# Engineering a minibinder against the arginine-rich face of a DUF1508 domain-containing protein

## The site and the starting interface

A tyrosine on a surface helix, with several arginines nearby, gave this target site its character: an aromatic patch in strongly positive surroundings. The target was a DUF1508 domain-containing protein from Streptomyces, and the binder was a three-helix minibinder of 69 residues. The effects on binding given below are plausible, but they are only predictions; structures and outcomes alike were computed, and nothing was measured.

Target sequence: MNHPRFLFVPRTDTETGTVSVVWRLLGANNRGLGQGWESQPGLVACRAAVETLREGMSRARPVVTVSETTGLWIWRLDLDGRSVALAGRSYQRQRECHYSLANFVKAVPAAQLAPGLVSLSARRMPHPPGDRPPSFLPEFPKTRTAGAGAR

Starting binder sequence: MKKKVKKKIADKLFDLLLDAIENGDEKKAKKVAKAIHEFSKENKDIDFEELGSDAYDYVKDEVEAELAQ

Modelled complex:
């Protein structure tokens, strides 16, 4: 176990051969805490996205939602009107989803950035082939946690 | 014991664990993590990994640390 860290994971679009990069944040216990909302054109852009997230953490708006279909909870962060980060998994309990978000928020300023691209196993890839968003996203935006209006 | 009751107990144990962690009470967090571990051994019909998520990772890490002593 070490410090939390951002890994930069390449993705190849199987239809076009286009390579993009997504970041993943690992915690000190090597568990996935969160990931970039969308892929970036390359490593430089992806590192810049991480730096933008770190600079903007105090302005980031957390959104915690539950799927009425599955009952699973997930969080995302919105920054300056755009979604920028997504939880590394969904959660059966709302309390655990908030705990995960708190861990992510604490880890972002402390995390080290990996120096280059890292190839993760297929079982750990954040998205299926193609660039469509995770299926749970269209079902989540209808519920907010208590106090969301106060920010 | 019915599965519904077992799940309620597990939920409370995870809440107690998270309370202890958030309060920085390491002695209580360790004690509750052990209780969750023991409860999980007796109640394999509950999926503790799915229910507790990252909180159950804390439990597993605590057990691993004790075995390494």
């Amino acid at each position: 176990m070490n410090h939390p860290r951002f890994l930069f994971v390449p993705r190849t679009d199987t239809e076009t051969g286009t390579v993009s990069v997504v970041w993943r944040l690992l915690g000190a216990n090597n568990r996935g805490l969160g990931q970039g909302w969308e892929s970036q054109p390359g490593l430089v852009a992806c590192r810049a996205a991480v730096e933008t997230l770190r600079e903007g953490m105090s302005r980031a708006r957390p959104v915690v939602t539950v799927s009425e279909t599955t009952g699973l909870w997930i969080w995302r962060l919105d920054l300056d009107g755009r979604s920028v980060a997504l939880a590394g998994r969904s959660y059966q309990r709302q309390r655990e989803c908030h705990y995960s978000l708190a861990n992510f928020v604490k880890a972002v300023p402390a995390a080290q950035l990996a120096p280059g691209l890292v190839s993760l196993s297929a079982r750990r890839m954040p998205h299926p082939p193609g660039d469509r968003p995770p299926s749970f996203l269209p079902e989540f935006p209808k519920t907010r946690t208590a106090g969301a209006g106060a920010r | 014991m019915k599965k519904k009751v077992k799940k309620k107990i597990a939920d409370k144990l995870f809440d107690l664990l998270l309370d202890a962690i958030e309060n920085g009470d390491e002695k209580k967090a360790k004690k509750v993590a052990k209780a969750i571990h023991e409860f999980s051994k007796e109640n394999k019909d509950i999926d503790f990994e799915e229910l507790g998520s990252d909180a159950y990772d804390y439990v597993k890490d605590e057990v691993e640390a004790e075995l390494a002593q």

The tyrosine was target Tyr99. Around the site lay target Arg31, Arg89, Arg93 and Arg95, together with Tyr91, Gln92 and Asn29. The binder met them with acidic side chains. On its helix 1, Asp11 and Asp15 formed salt bridges with Arg93, and Asp15, Asp19 and Glu22 did so with Arg95, while Leu18 and Ile21 packed against Tyr99. In the loop before helix 3, Glu50 paired with Arg89, Leu51 lay against Arg93 and Ser53 against Tyr91. On helix 3, Asp54 touched Tyr99 and Asp57 formed a salt bridge with Arg31. Binder Lys60 sat close to Arg31, two like charges near each other.

Each mutant below was compared with the working design, meaning the best design up to that point.

## The target loop from Tyr91 to Arg93

The first mutant carried S53I, in the binder loop just before helix 3. The substitution is predicted to diminish binding greatly, and the working design stayed as it was. Ser53 had packed against target Tyr91. No reliable placement was obtained for the mutant, so its contacts cannot be read; a bulky, greasy side chain may simply not have suited a spot held by a small polar one.

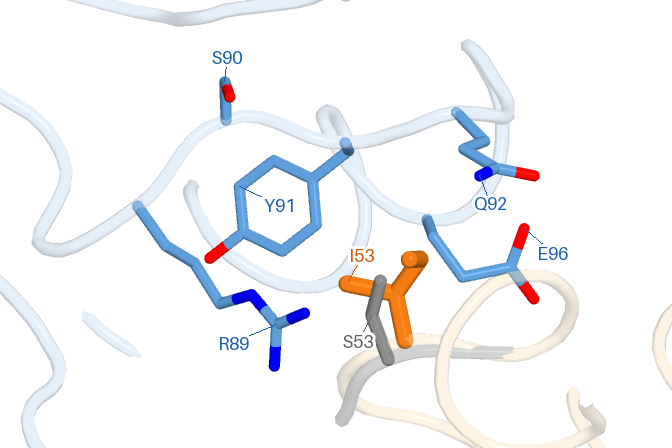
S53I, with the old side chain in gray, the new one in orange and target residues Arg89, Ser90, Tyr91, Gln92 and Glu96 in blue, the mutant laid onto the earlier pose. The close-ups each come from a single predicted structure, whose polar contacts are dashed; some don't hold up in repeat predictions, and the text doesn't count them.

The next substitution, D11Y, was on helix 1, facing target Arg93. It is predicted to boost binding by a large margin, and it was carried forward. Asp11 had held Arg93 through a salt bridge, a backbone hydrogen bond and packing; Tyr11 kept only the packing. Elsewhere, Glu50 gained a hydrogen bond to Gln92 and Asp54 one to Asn103, while Leu51 lost its contact with Arg93. One likely reason is that an aromatic ring packs well on an arginine side chain, while Asp15 still answered the charge of Arg93.

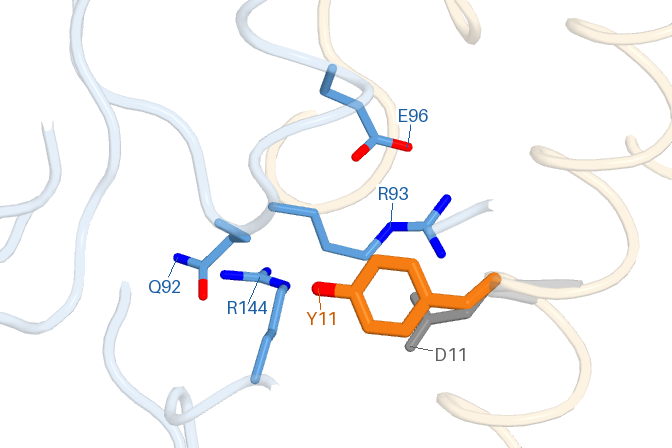
D11Y, with target residues Gln92, Arg93, Glu96 and Arg144 drawn and the old binder laid onto the new pose.

## The Tyr99 helix and the Arg89 loop

A55Y changed a small residue on helix 3 that packed against target Tyr99. The complex is predicted to be strongly destabilized by this substitution, which was not kept. Tyr55 held no lasting contact with the target, and the binder shifted. Asp57 gained a backbone hydrogen bond to Asn29, and Tyr58 came to pack on Leu33 and Tyr99, but Glu50 lost its hydrogen bond and packing with Gln92, and Asp54 its packing on Ser100. The tyrosine was probably too large for the space alanine had occupied.

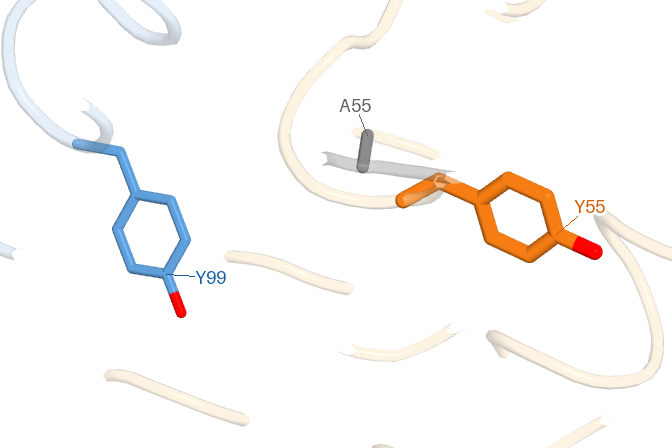
A55Y beside target residue Tyr99.

In the loop, E50D shortened an acidic side chain that served target Arg89 and Gln92. Binding is predicted to be essentially unchanged, and the working design kept Glu50. Asp50 preserved the backbone hydrogen bond and salt bridge to Arg89 and the hydrogen bond to Gln92, giving up only the packing on Gln92. The retained negative charge plausibly accounts for the even result.

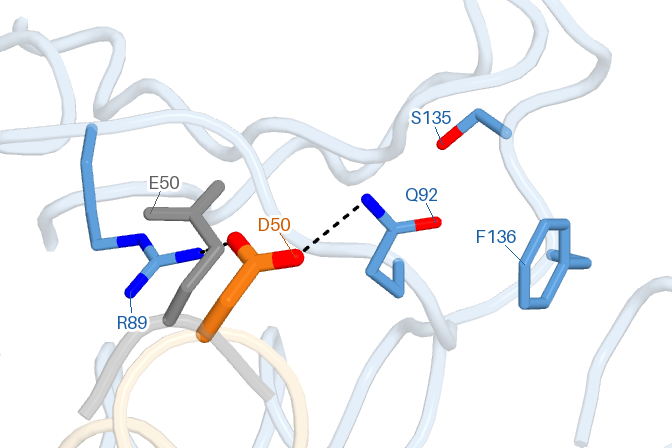
E50D, with target residues Arg89, Gln92, Ser135 and Phe136 drawn.

## The arginine pair and the loop before helix 3

D15W replaced the helix 1 aspartate that bridged target Arg93 and Arg95. This mutant is predicted to bind far more weakly, and the working design did not change. Asp15 had made salt bridges with both arginines. Tryptophan carries no charge to offer them, which may explain the loss, although the mutant complex could not be placed with any certainty.

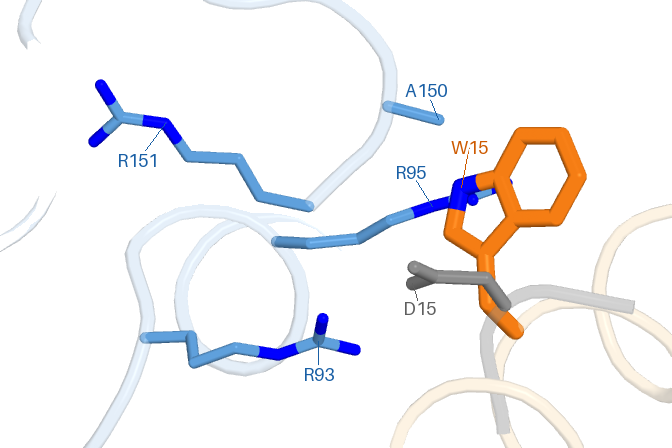
D15W, with target residues Arg93, Arg95, Ala150 and Arg151 drawn and the mutant laid onto the earlier pose.

D47W lay in the loop ahead of helix 3, at a residue without a lasting contact to the target. The substitution is predicted to destabilize the complex severely, and it was dropped. Again no dependable placement emerged, and since Asp47 had not been touching the target, the contacts do not explain the result.

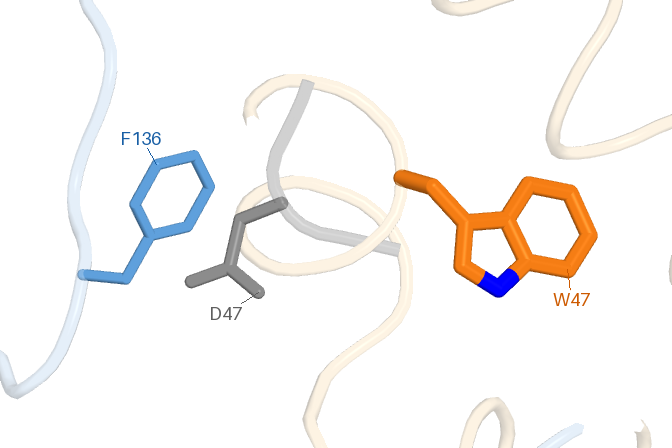
D47W near target residue Phe136, the mutant laid onto the earlier pose.

D47L put a smaller hydrophobic side chain at the same position. It too is predicted to diminish binding greatly, so Asp47 remained. The complex was once more left without a trustworthy pose. Two different hydrophobic residues thus failed in the same way, which suggests that the trouble was not peculiar to tryptophan, but the cause remains unknown.

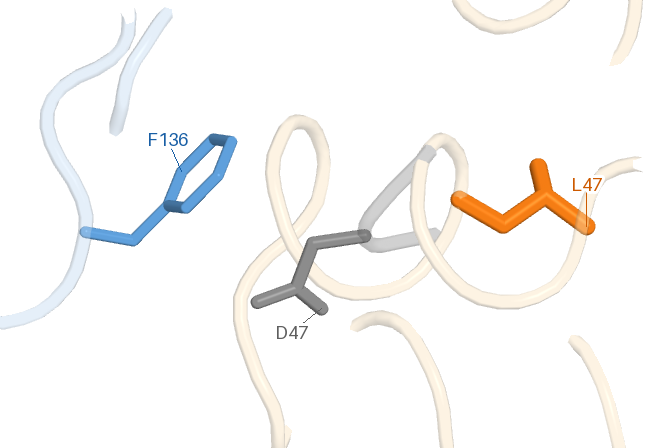
D47L near target residue Phe136, the mutant laid onto the earlier pose.

## Helix 3, from Tyr99 to Arg31

A55L returned to the alanine facing target Tyr99, this time with a branched side chain smaller than tyrosine. It is predicted to diminish binding, though less drastically than A55Y, and the working design kept Ala55. Leucine still packed on Tyr99, so the contact itself survived. The extra bulk may have fitted less comfortably there.

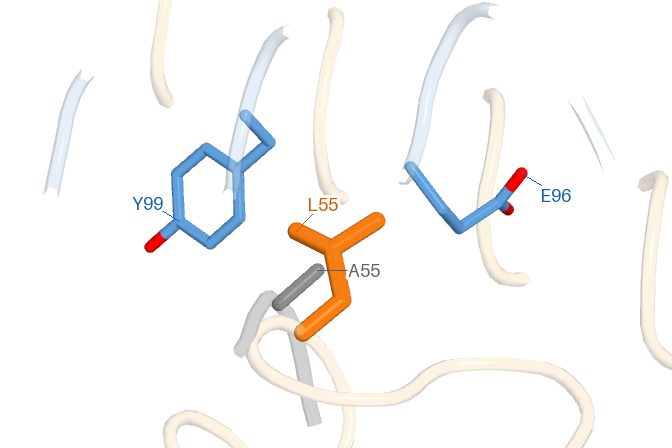
A55L beside target residues Glu96 and Tyr99.

One turn or so further along helix 3, D57N removed a negative charge near target Arg31. The substitution is predicted to stabilize the complex, and it joined D11Y in the working design. Asp57 had made a hydrogen bond to Asn29 and a salt bridge with Arg31; Asn57 made a backbone hydrogen bond to Asn29 and packed on Arg31. The binder also shifted: Asp54 gained a hydrogen bond and packing with Tyr91, and Tyr58 reached Met1, while Glu50 lost its contacts with Gln92 and Ser53 its packing on Tyr91. The new contacts elsewhere may have outweighed the lost salt bridge.

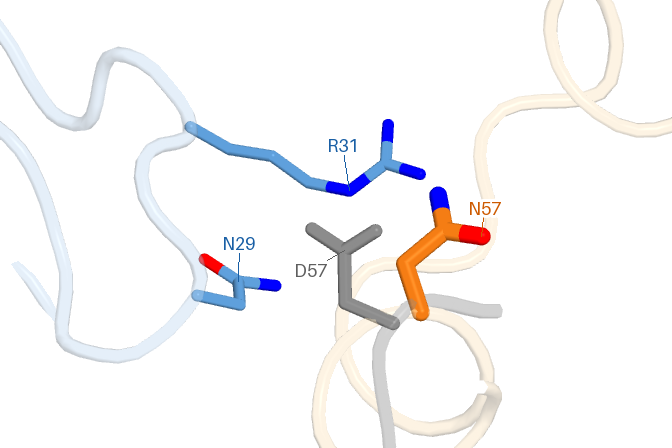
D57N, with target residues Asn29 and Arg31 drawn and the old binder laid onto the new pose.

## Arg93 and the Asn29–Arg31 loop

Y11W exchanged one aromatic residue for a larger one opposite target Arg93. Binding is predicted to be diminished, and Tyr11 stayed in place. Trp11 packed on both Gln92 and Arg93, and Glu50 gained a backbone hydrogen bond to Gln92. In the shifted pose, however, Asn57 lost its backbone hydrogen bond to Asn29 and Tyr58 its packing on Met1. The larger ring perhaps cost more at the far end of the interface than it gained locally.

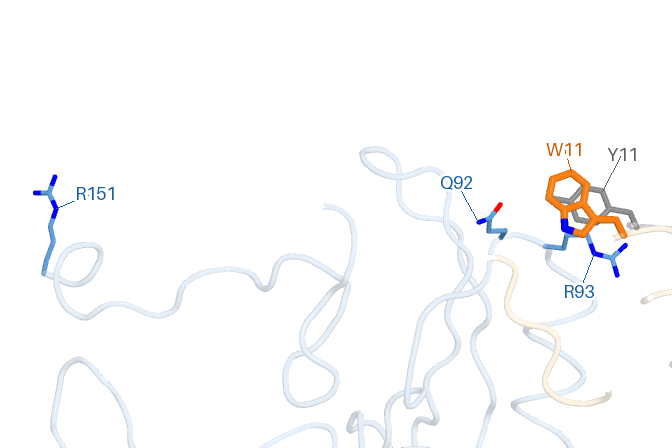
Y11W, with target residues Gln92, Arg93 and Arg151 drawn.

E62V altered a helix 3 residue at the edge of the interface, only just within reach of target Met1. It is predicted to leave binding about the same, and it was not adopted. Val62 lost that marginal contact as the pose shifted. Asp15 gained a backbone hydrogen bond to Arg95, and Glu50 a salt bridge with Arg89 and a hydrogen bond to Gln92; against this, Glu49 lost its salt bridge with Arg31, and Asp54 its hydrogen bond and packing with Tyr91. These changes may roughly have cancelled out.

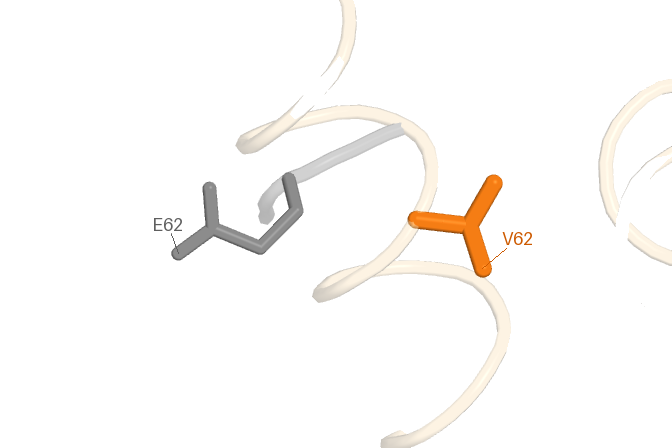
E62V, with the old binder laid onto the new pose and no target residue close enough to be drawn.

N57Y tested a large aromatic side chain at the position facing target Asn29 and Arg31. Little or no change in binding is predicted, and Asn57 was retained. Tyr57 kept both the backbone hydrogen bond to Asn29 and the packing on Arg31, and after a shift in pose Lys60 was no longer close to Arg31. With the main local contacts intact, an even outcome is understandable.

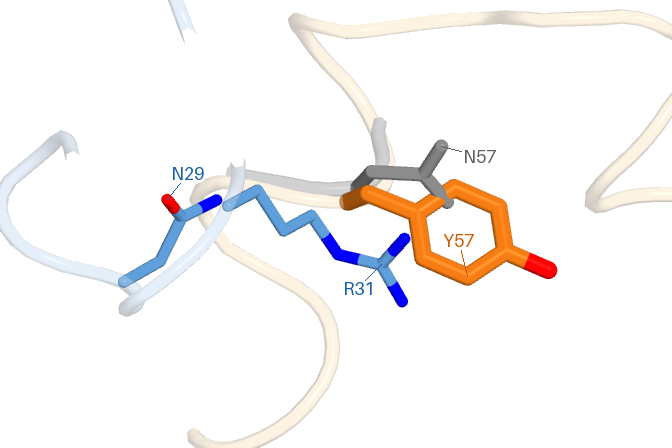
N57Y beside target residues Asn29 and Arg31.

## Tyr99 and Arg89 in the updated design

A55L was made again, now in the background of D11Y and D57N. As before, it is predicted to diminish binding, and Ala55 was kept. Leu55 packed on Glu96 as well as Tyr99, and Glu50 gained a salt bridge with Arg89 and a hydrogen bond to Gln92, while Ser53 came to pack on Arg89. Glu49 lost its salt bridge with Arg31, and Asp54 both its contacts with Tyr91. The added bulk may have been accommodated only by a shift that gave up those contacts.

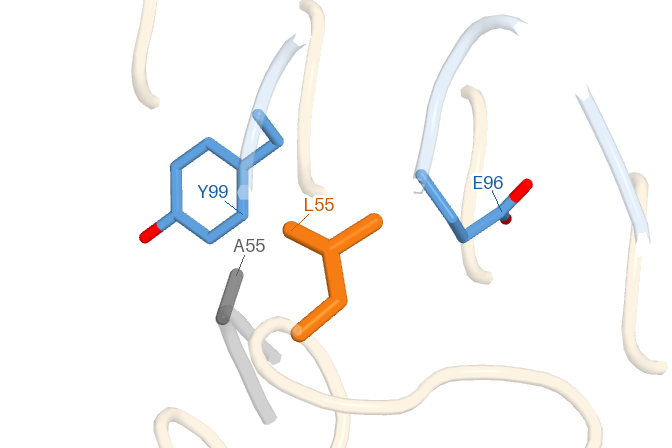
A55L in the updated design, with target residues Glu96 and Tyr99 drawn.

E50R reversed the charge of the loop residue next to target Arg89. The complex is predicted to be strongly destabilized, and Glu50 remained. The backbone hydrogen bond to Arg89 persisted. Leu51 gained packing on Gln92, Ser53 packing on Glu96 and Asp61 a hydrogen bond to Asn29, whereas Asn57 lost its backbone hydrogen bond to Asn29 and Tyr58 its contact with Met1. Repulsion between two positive side chains is the likeliest reason.

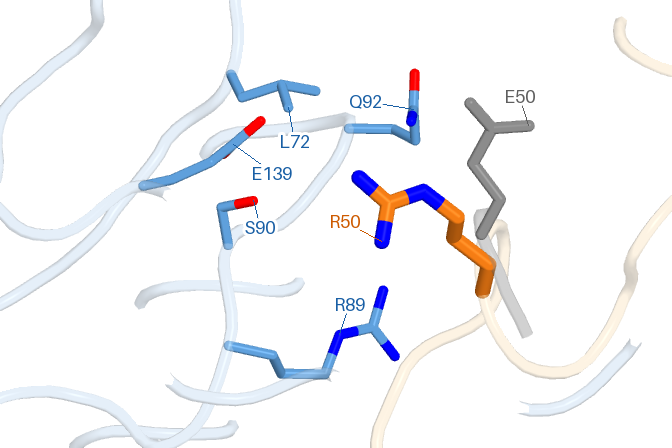
E50R, with target residues Leu72, Arg89, Ser90, Gln92 and Glu139 drawn and the old binder laid onto the new pose.

## Helix 2 and the Tyr91 contact

E26Q neutralized an acidic residue on helix 2, away from the steady contacts. It is predicted to diminish binding greatly, and the working design was left alone. Neither Glu26 nor Gln26 held the target. The pose shifted and Asn57 lost its backbone hydrogen bond to Asn29, but that single change hardly explains so large an effect.

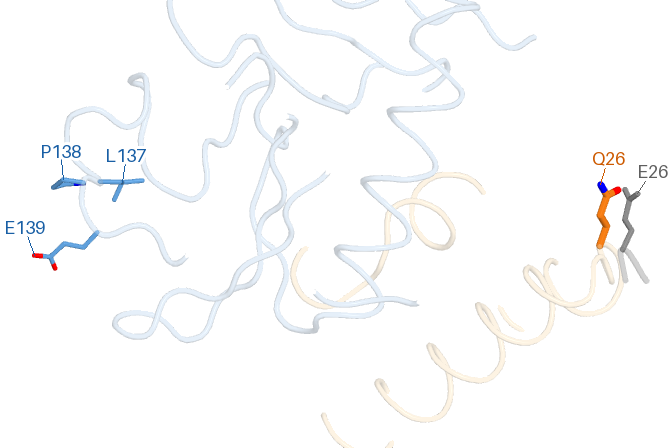
E26Q, with target residues Leu137, Pro138 and Glu139 drawn.

D54L replaced the aspartate at the start of helix 3, near target Tyr91 and Tyr99. This substitution is also predicted to weaken binding severely, and it was rejected. Asp54 had formed a hydrogen bond to Tyr91 and packed on both tyrosines. Leucine cannot make that side-chain hydrogen bond, a plausible part of the loss, but the mutant complex had no dependable pose to examine.

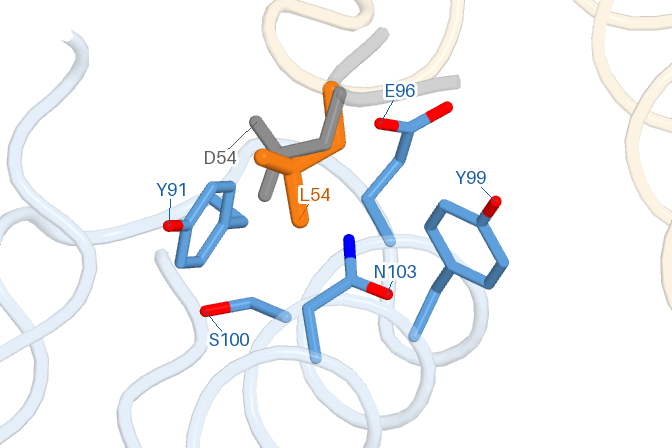
D54L, with target residues Tyr91, Glu96, Tyr99, Ser100 and Asn103 drawn.

The best design overall was therefore the starting binder with D11Y and D57N, predicted to bind far more strongly than the start.

Final binder sequence: MKKKVKKKIAYKLFDLLLDAIENGDEKKAKKVAKAIHEFSKENKDIDFEELGSDAYNYVKDEVEAELAQ

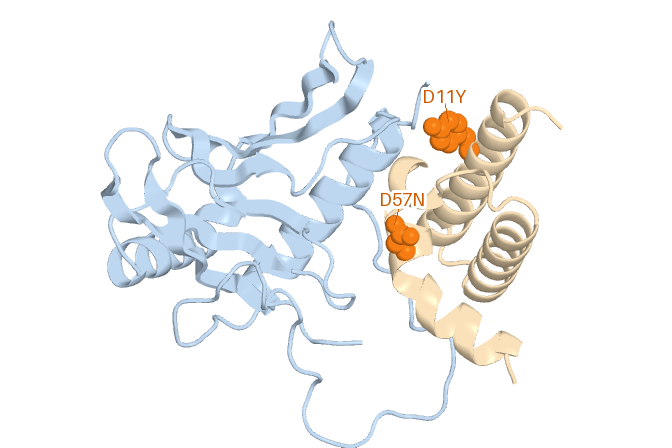
The whole final complex, with the target in pale blue, the binder in pale orange and the side chains that differ from the start as orange spheres.

## What this target wants from a binder

The predictions favor acidic side chains against the target's arginines, but not at every position. Asp15 should stay acidic for Arg93 and Arg95, judging by the one replacement tried. At position 50, facing Arg89, glutamate and aspartate served equally well, while arginine is to be avoided. Asp19 and Glu22 also paired with Arg95, but neither was varied.

At position 11, over Arg93, tyrosine was favored over both aspartate and the larger tryptophan. An aromatic ring can thus replace an acid there, but more ring is not better. At position 57, near Asn29 and Arg31, asparagine was favored over aspartate and tyrosine matched it, so a negative charge was not needed; how much of the gain came from the shifted pose is unclear.

Against Tyr99, position 55 called for a small side chain: alanine surpassed leucine in two backgrounds and tyrosine in one. Near Tyr91, the polar residues Ser53 and Asp54 were favored over the single hydrophobic replacement tried at each.

Finally, residues without steady contacts were not free to change. Asp47 tolerated neither tryptophan nor leucine, and Glu26 did not tolerate glutamine, for reasons the contacts do not reveal. The predictions favor leaving both as they are.